User: My target is a bacterial 2Fe-2S ferredoxin. Where does my 91-residue minibinder sit on it?

Target: MIKLRPHHLLCILSYVGKGYSESFTANFDVLAERINNGEREIEIVQGPDDICAPRLCDENDITCHCYEERIILRDKIALENLNYNYGDVISLDPNWIKDMRERFHLGENRQACQGCQWYDLCTGIAEHGFKEGKLKDE

Starting binder: SLKFEKILKEVVKELRKGAKLARNGEYDKAEKELKKIGEEILKKYGVVHYLQKLYMQYLIFNFIELLKNGKSEEEAIKAFKKQYKILFMNN

Folding the sequences together gives this model.
């Protein structure tokens, strides 16, 4: 079962193949394709998730992104705004994705996105109807 | 509303004081002090919900991160005000 941290429920809506590295985007592409092909149940997890996997800190990384306070705070905000609990299993079916994308476009669910380096990119993707989005809502 | 504008004005005054600590390299101290003061200001105006406290902590963290990354005090305050209005005042 695919595991997603709360704020990644928002990021996946506007994901277009851009990210921190080639290994990050290659992994994210695979996860989006698995969901598109019917693997739609995901578990909401605390801490690093399946999207984080290529960025997990090693013993030489003194700043571990997936455990940074900013990212933890972002998750808490997303969890509260989306009204989920850690350990919940939800289905990312096309109607769920369409509803979430509509709220994303209107700015109703993006409180956790404030201060994100990708904020303007994601806003532009929403303004163009998520046409280039890797996650399919059909 | 007027309440959230008054809160913003008070918090911005404290952000400027915290920025002086940050310029001395004391980013962690500035962040901790600002988070305490931000919560005290929210409480003073009766704003006590968990989610609003999270918003304030997040905004103060983002403010200090901008200073760490070389943004000016003015740039960081401008970003704080923009984010604050979205989170507390619905645009």
């Amino acid at each position: 079962m695919i595991k997603l941290r709360p704020h990644h429920l928002l990021c996946i809506l506007s994901y277009v193949g851009k990210g921190y590295s080639e290994s990050f985007t290659a992994n994210f592409d695979v996860l989006a394709e698995r969901i598109n092909n019917g693997e739609r149940e995901i578990e909401i997890v605390q801490g690093p998730d399946d999207i984080c996997a290529p960025r997990l800190c090693d013993e030489n990384d003194i700043t571990c992104h997936c455990y940074e306070e900013r990212i933890i705070l972002r998750d808490k905000i997303a969890l509260e705004n989306l009204n989920y609990n850690y350990g919940d299993v939800i289905s990312l079916d096309p109607n769920w994705i369409k509803d979430m994308r509509e709220r994303f476009h209107l700015g109703e669910n993006r409180q956790a996105c404030q201060g994100c380096q990708w904020y303007d990119l994601c806003t532009g993707i929403a303004e163009h109807g998520f046409k280039e989005g890797k996650l399919k809502d059909e | 509303s007027l309440k959230f504008e008054k809160i913003l004005k008070e918090v911005v005054k404290e952000l400027r004081k915290g920025a002086k600590l940050a310029r001395n390299g004391e980013y962690d101290k500035a962040e901790k002090e600002l988070k305490k003061i931000g919560e005290e200001i929210l409480k003073k105006y009766g704003v006590v919900h968990y989610l609003q406290k999270l918003y304030m902590q997040y905004l103060i963290f983002n403010f200090i991160e901008l200073l760490k990354n070389g943004k000016s005090e003015e740039e960081a305050i401008k970003a704080f005000k923009k984010q604050y209005k979205i989170l507390f005042m619905n645009n």

Advisor: Its third and fourth helices lie against a helical stretch of the target, E69 to N81, and a neighbouring patch around Q111 and Q114. Target L73 and I77 offer hydrophobic surface amid charged and polar residues. All structures and binding changes here are computed, with no confirmation by measurement.

User: Can I order F61M+Q83E+L87F without losing binding?

Advisor: Binder F61 rests on target E69, R70 and L73, Q83 grazes target Q114 and G115, and L87 meets target Q111 and Q114. No, binding is predicted to drop. The variant has no reliable pose, so the cause is unclear.

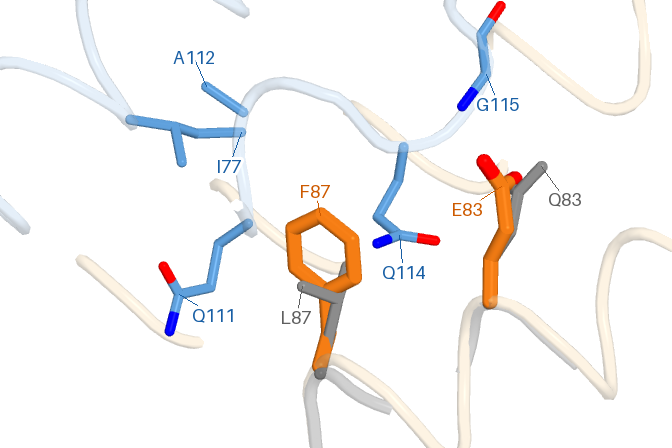
L87F and Q83E overlaid on the parent pose near target Q111 and Q114, with old side chains gray, new ones orange and target residues blue. Throughout, dashed lines are the polar contacts of just the one model drawn; the description keeps to bonds found in a majority of the models.

User: Which binds more tightly, L54D+F61R or the parent sequence?

Advisor: Binder L54 lies against target K76 and I77, and F61 against target E69, R70 and L73. The predictions favor the parent. The new contacts are uncertain, but burying charges beside hydrophobic residues may be costly.

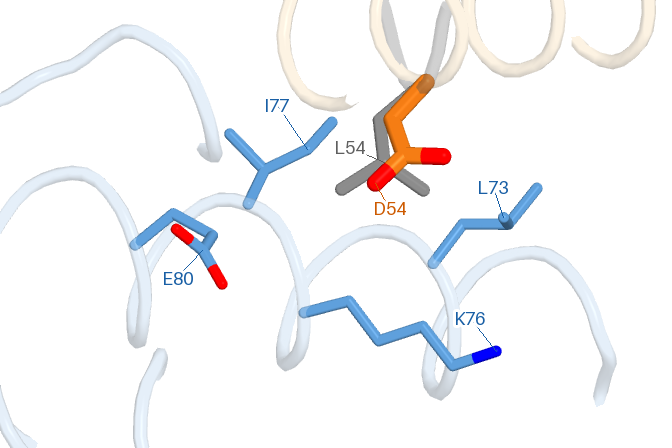
L54D overlaid on the parent pose near target L73, K76, I77 and E80.

User: Does Y50L+L51R+L87K hold on as well as the parent?

Advisor: Binder Y50 and L51 touch target E80, while L87 touches target Q111 and Q114. No, its predicted hold is weaker. Lost nonpolar packing may contribute, though no dependable pose shows this.

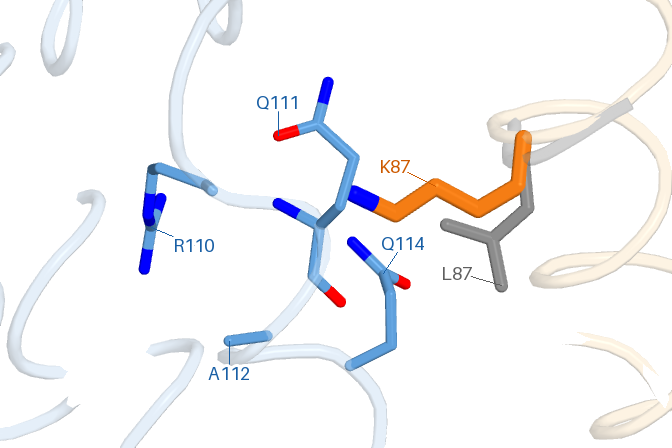
L87K overlaid on the parent pose near target Q111 and Q114.

User: What happens if I introduce Y50F?

Advisor: Binder Y50 leans on target E80. Predicted binding decreases. Only the hydroxyl is removed, which suggests it is useful at this polar spot, but the contacts do not explain how.

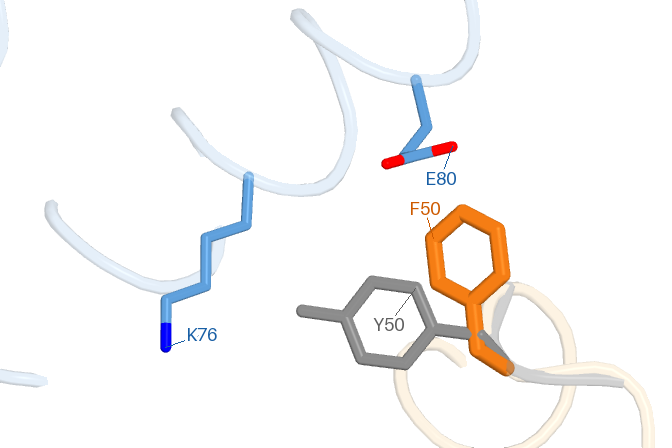
Y50F overlaid on the parent pose near target K76 and E80.

User: Is E31Y+N62S+Q83L worth pursuing?

Advisor: Binder E31 sits near the like-charged target E69. Binder N62 and Q83 brush target Q114 and G115, with N62 also just reaching target R70. No, it is expected to bind worse. Its placement is uncertain, and no single substitution can be blamed.

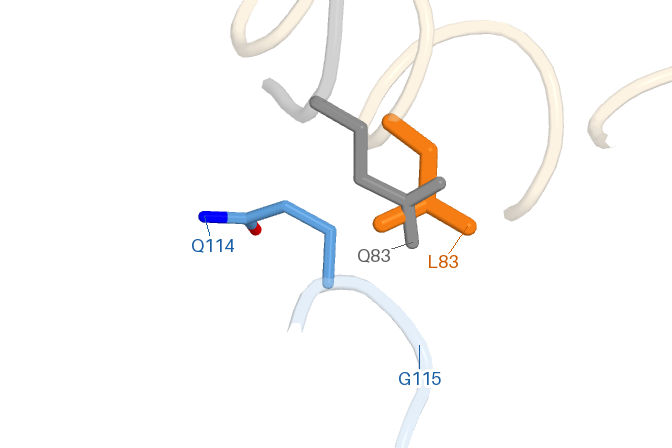
Q83L beside target Q114 and G115.

User: Can I order I86A without losing binding?

Advisor: Binder I86 presses against target Q114. Yes, binding is predicted to improve, and this becomes the parent sequence. Alanine keeps that contact, although binder Y58 loses a hydrogen bond to the backbone of target A112. A smaller side chain may let the fourth helix settle more comfortably.

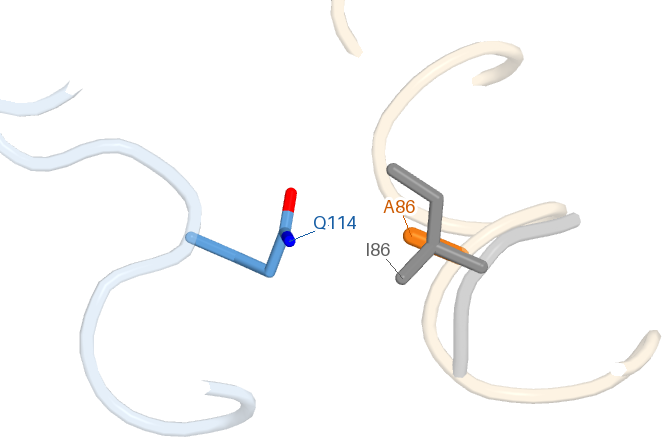
I86A beside target Q114.

User: How does Y55Q+E65W+L87S compare with the new parent?

Advisor: Binder Y55 contacts target I77 and Q111 and hydrogen-bonds to N81. Binder E65 skims target R70, and L87 covers target Q111 and Q114. The parent is predicted to bind far more tightly. No clear pose emerges, but the smaller polar residues at 55 and 87 plausibly sacrifice packing.

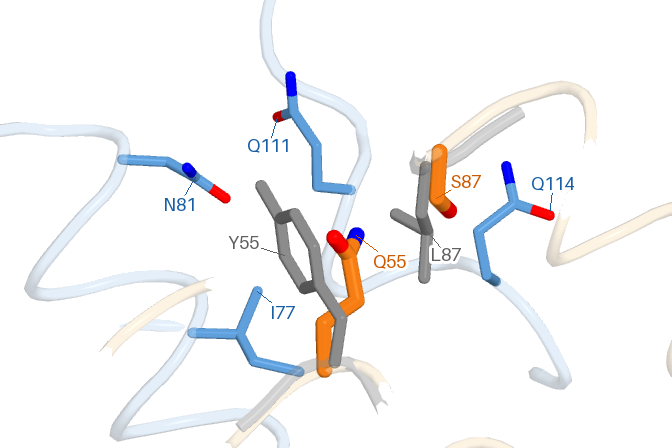
Y55Q and L87S overlaid on the parent pose near target I77, N81, Q111 and Q114.

User: Does Y58W hold on as well as the parent?

Advisor: Binder Y58 nestles among target L73, R74, I77 and Q114, hydrogen-bonding to R74 and the Q114 backbone. No, modelled binding is far weaker. Tryptophan's contacts are unresolved, but its double ring may be too large for this space.

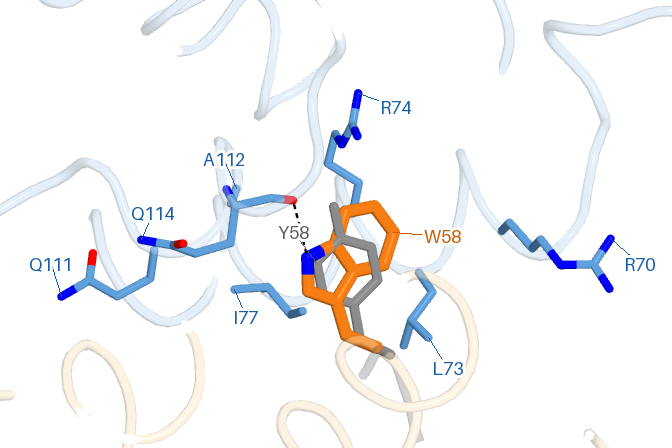
Y58W among target L73, R74, I77 and Q114.

User: What happens with L51V+E65R?

Advisor: Binder L51 rests on target E80, and E65 lightly touches target R70. Computed binding falls sharply, with no trustworthy pose. The arginine could repel target R70, and the shorter valine could lose packing.

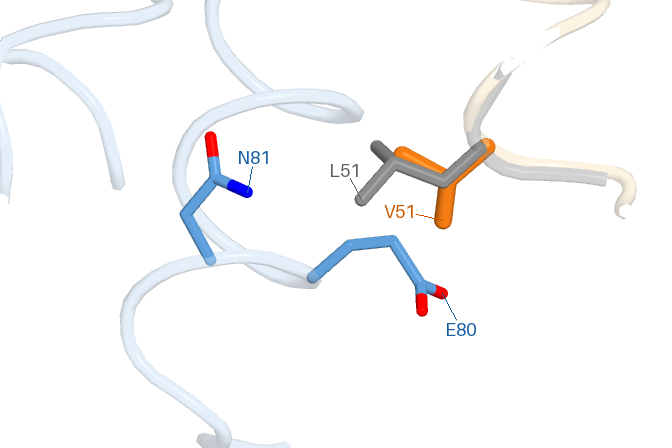
L51V overlaid on the parent pose near target E80 and N81.

User: Is E31D worth pursuing?

Advisor: Binder E31 carries its negative charge close to target E69. Not for binding, which is predicted to be about the same, so the parent stays. Binder Y58 regains its bond to the target A112 backbone, but aspartate remains near target E69 and presumably preserves any repulsion.

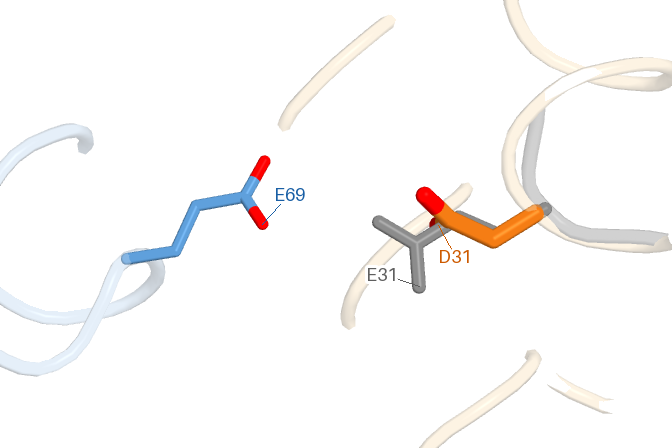
E31D beside target E69.

User: Can I order K35N+L51Q without losing binding?

Advisor: Binder K35 forms a salt bridge with target E69, and L51 meets target E80. No, binding is expected to drop. Binder N35 makes no lasting contact and Q51 only grazes target E80 and N81. Either loss could be responsible, despite a new contact between binder Y58 and target R70.

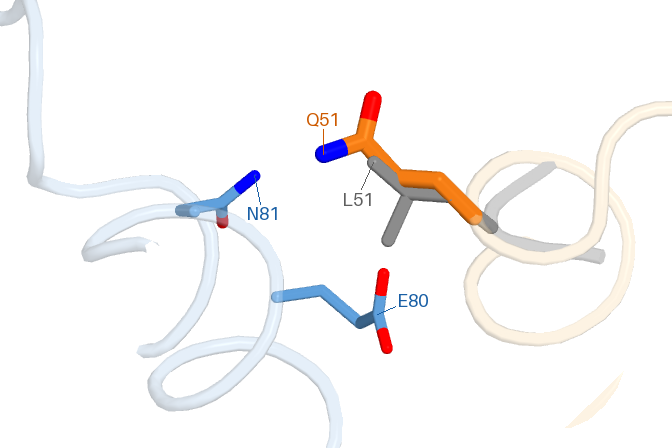
L51Q beside target E80 and N81.

User: Which binds more tightly, A86L or the parent sequence?

Advisor: Binder A86 sits against target Q114. The parent does, by a wide predicted margin. The variant cannot be placed reliably, but with alanine outperforming both leucine and isoleucine, room here is probably limited.

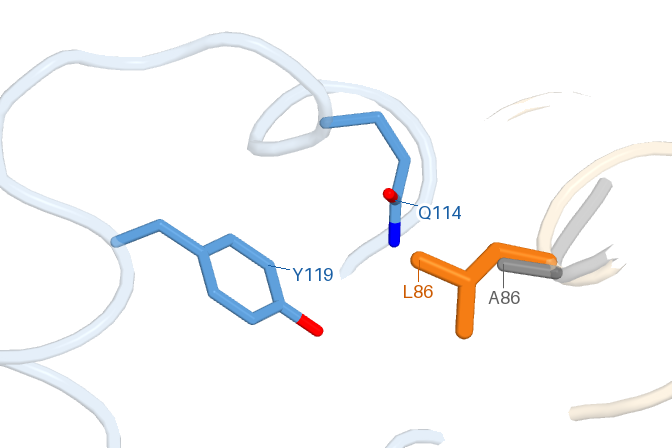
A86L overlaid on the parent pose near target Q114 and Y119.

User: Does Y58F+E65D hold on as well as the parent?

Advisor: Binder Y58 contacts target L73, R74, I77 and Q114, with hydrogen bonds to R74 and the Q114 backbone, while E65 just reaches target R70. Yes, and it is predicted to hold better, so both substitutions carry forward. Binder F58 loses those bonds but keeps the packing and adds target R70, with which binder D65 forms a salt bridge. The hydroxyl seems dispensable in this pairing, though either substitution could supply the gain.

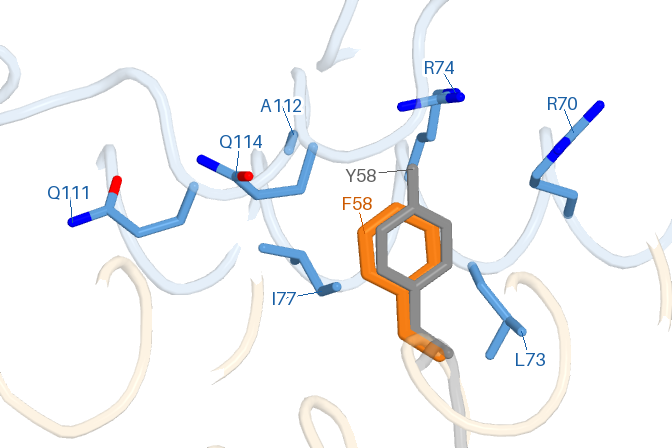
Y58F among target R70, L73, R74, I77 and Q114.

User: What happens if I now introduce F61M alone?

Advisor: Binder F61 lies on target E69 and R70. Predicted binding increases, making this the parent sequence. Methionine keeps both contacts. Binder L54 gains packing with target L73, as does D65 with target R70, and binder N62 hydrogen-bonds to the target Q114 backbone. A flexible chain may let the helix seat better. The earlier loss with F61M may therefore reflect its companion substitutions or the different parent.

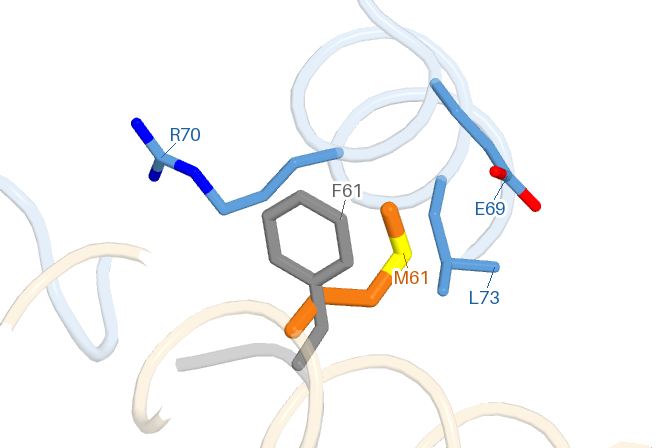
F61M beside target E69, R70 and L73.

User: Is Q57D worth pursuing?

Advisor: Binder Q57 has only glancing contact with target L73. Not for binding, which is essentially unchanged in the prediction, so the parent stays. Aspartate is equally peripheral, which may explain this, although binder N62 gains a hydrogen bond to target R70.

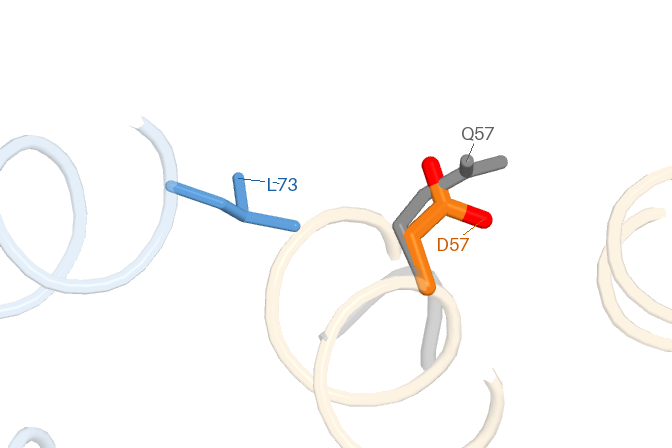
Q57D beside target L73.

User: Can I order L15A+E31I+Q57D without losing binding?

Advisor: Binder L15, in the first helix, has no persistent target contact, E31 is near target E69, and Q57 brushes target L73. Yes, binding is expected to improve, and all three join the parent sequence. Binder A15 and I31 make no stable contact, D57 still brushes target L73, and N62 bonds to target R70. Q57D alone gives that bond without a gain, pointing to the other substitutions or the combination. Relieving repulsion with target E69 is plausible, but L15A could also contribute.

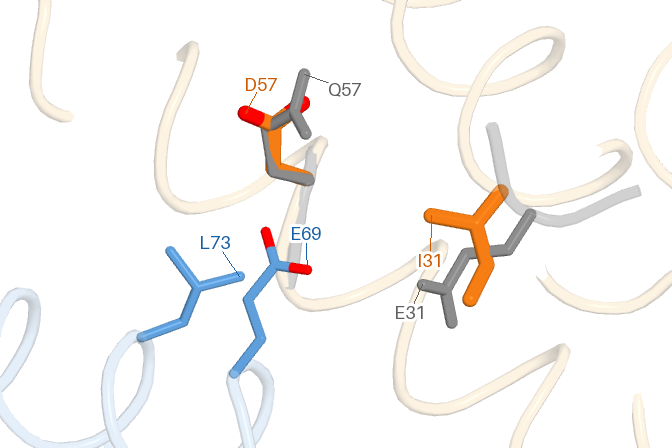
E31I and Q57D with target E69 and L73.

User: How does N62H+Q83N+L87Q compare with that parent?

Advisor: Binder N62 hydrogen-bonds to target R70 and the Q114 backbone, Q83 rests on target Q114, and L87 on target Q111 and Q114. The parent is predicted to bind much more tightly. The new arrangement is uncertain, but changing three neighbours of target Q114 together probably disrupts the fit there.

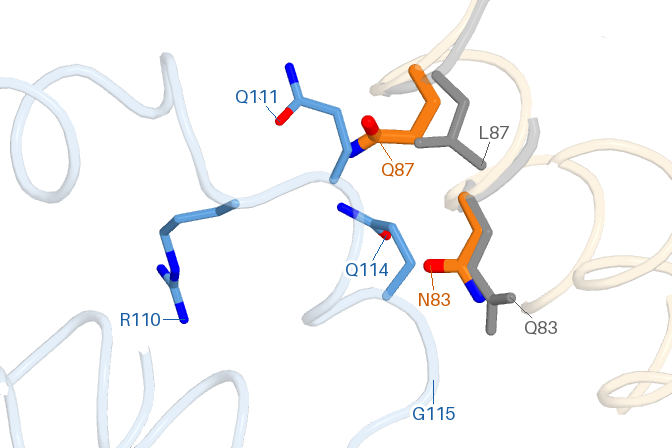
L87Q and Q83N overlaid on the parent pose near target Q111, Q114 and G115.

User: Which design is best overall?

Advisor: The one carrying L15A+E31I+Q57D+Y58F+F61M+E65D+I86A. It is predicted to bind far better than the start, with a confidently modelled interface.

Final binder: SLKFEKILKEVVKEARKGAKLARNGEYDKAIKELKKIGEEILKKYGVVHYLQKLYMDFLIMNFIDLLKNGKSEEEAIKAFKKQYKALFMNN

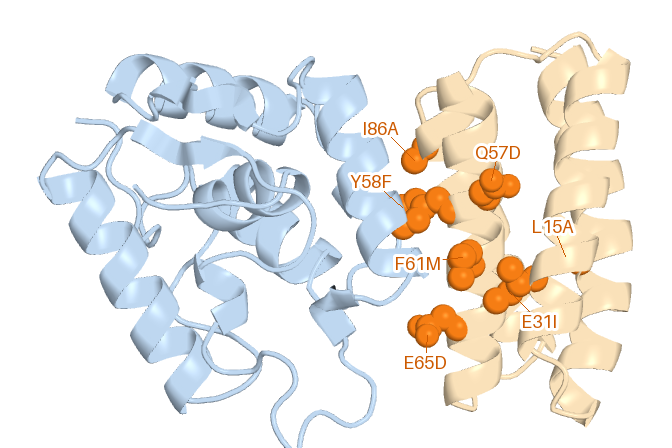
The final complex, with the target pale blue, the binder pale orange and side chains that differ from the start as orange spheres.

User: What does this target want from a binder?

Advisor: The predictions favor a third helix whose L54, Y55, F58 and M61 cover target L73, I77 and their neighbours, with phenylalanine's modest ring at 58 and flexible methionine at 61. Binder Y50, with its hydroxyl, and L51 rest on target E80.

Polar partners surround that patch. Binder K35 and D65 form salt bridges with target E69 and R70 respectively, Y55 hydrogen-bonds to target N81, and N62 to target R70 and the Q114 backbone. On the fourth helix, the favored design sets small A86 beside Q83 and L87, which cover target Q114. An uncharged residue at binder 31 may also help.

The predictions argue against bulk at binder 86, tryptophan at 58 and phenylalanine at 50. Less certainly, because the substitutions come in groups, they disfavor charges at 54 and 61, arginine at 65, and replacing K35, L51, Y55, N62, Q83 or L87.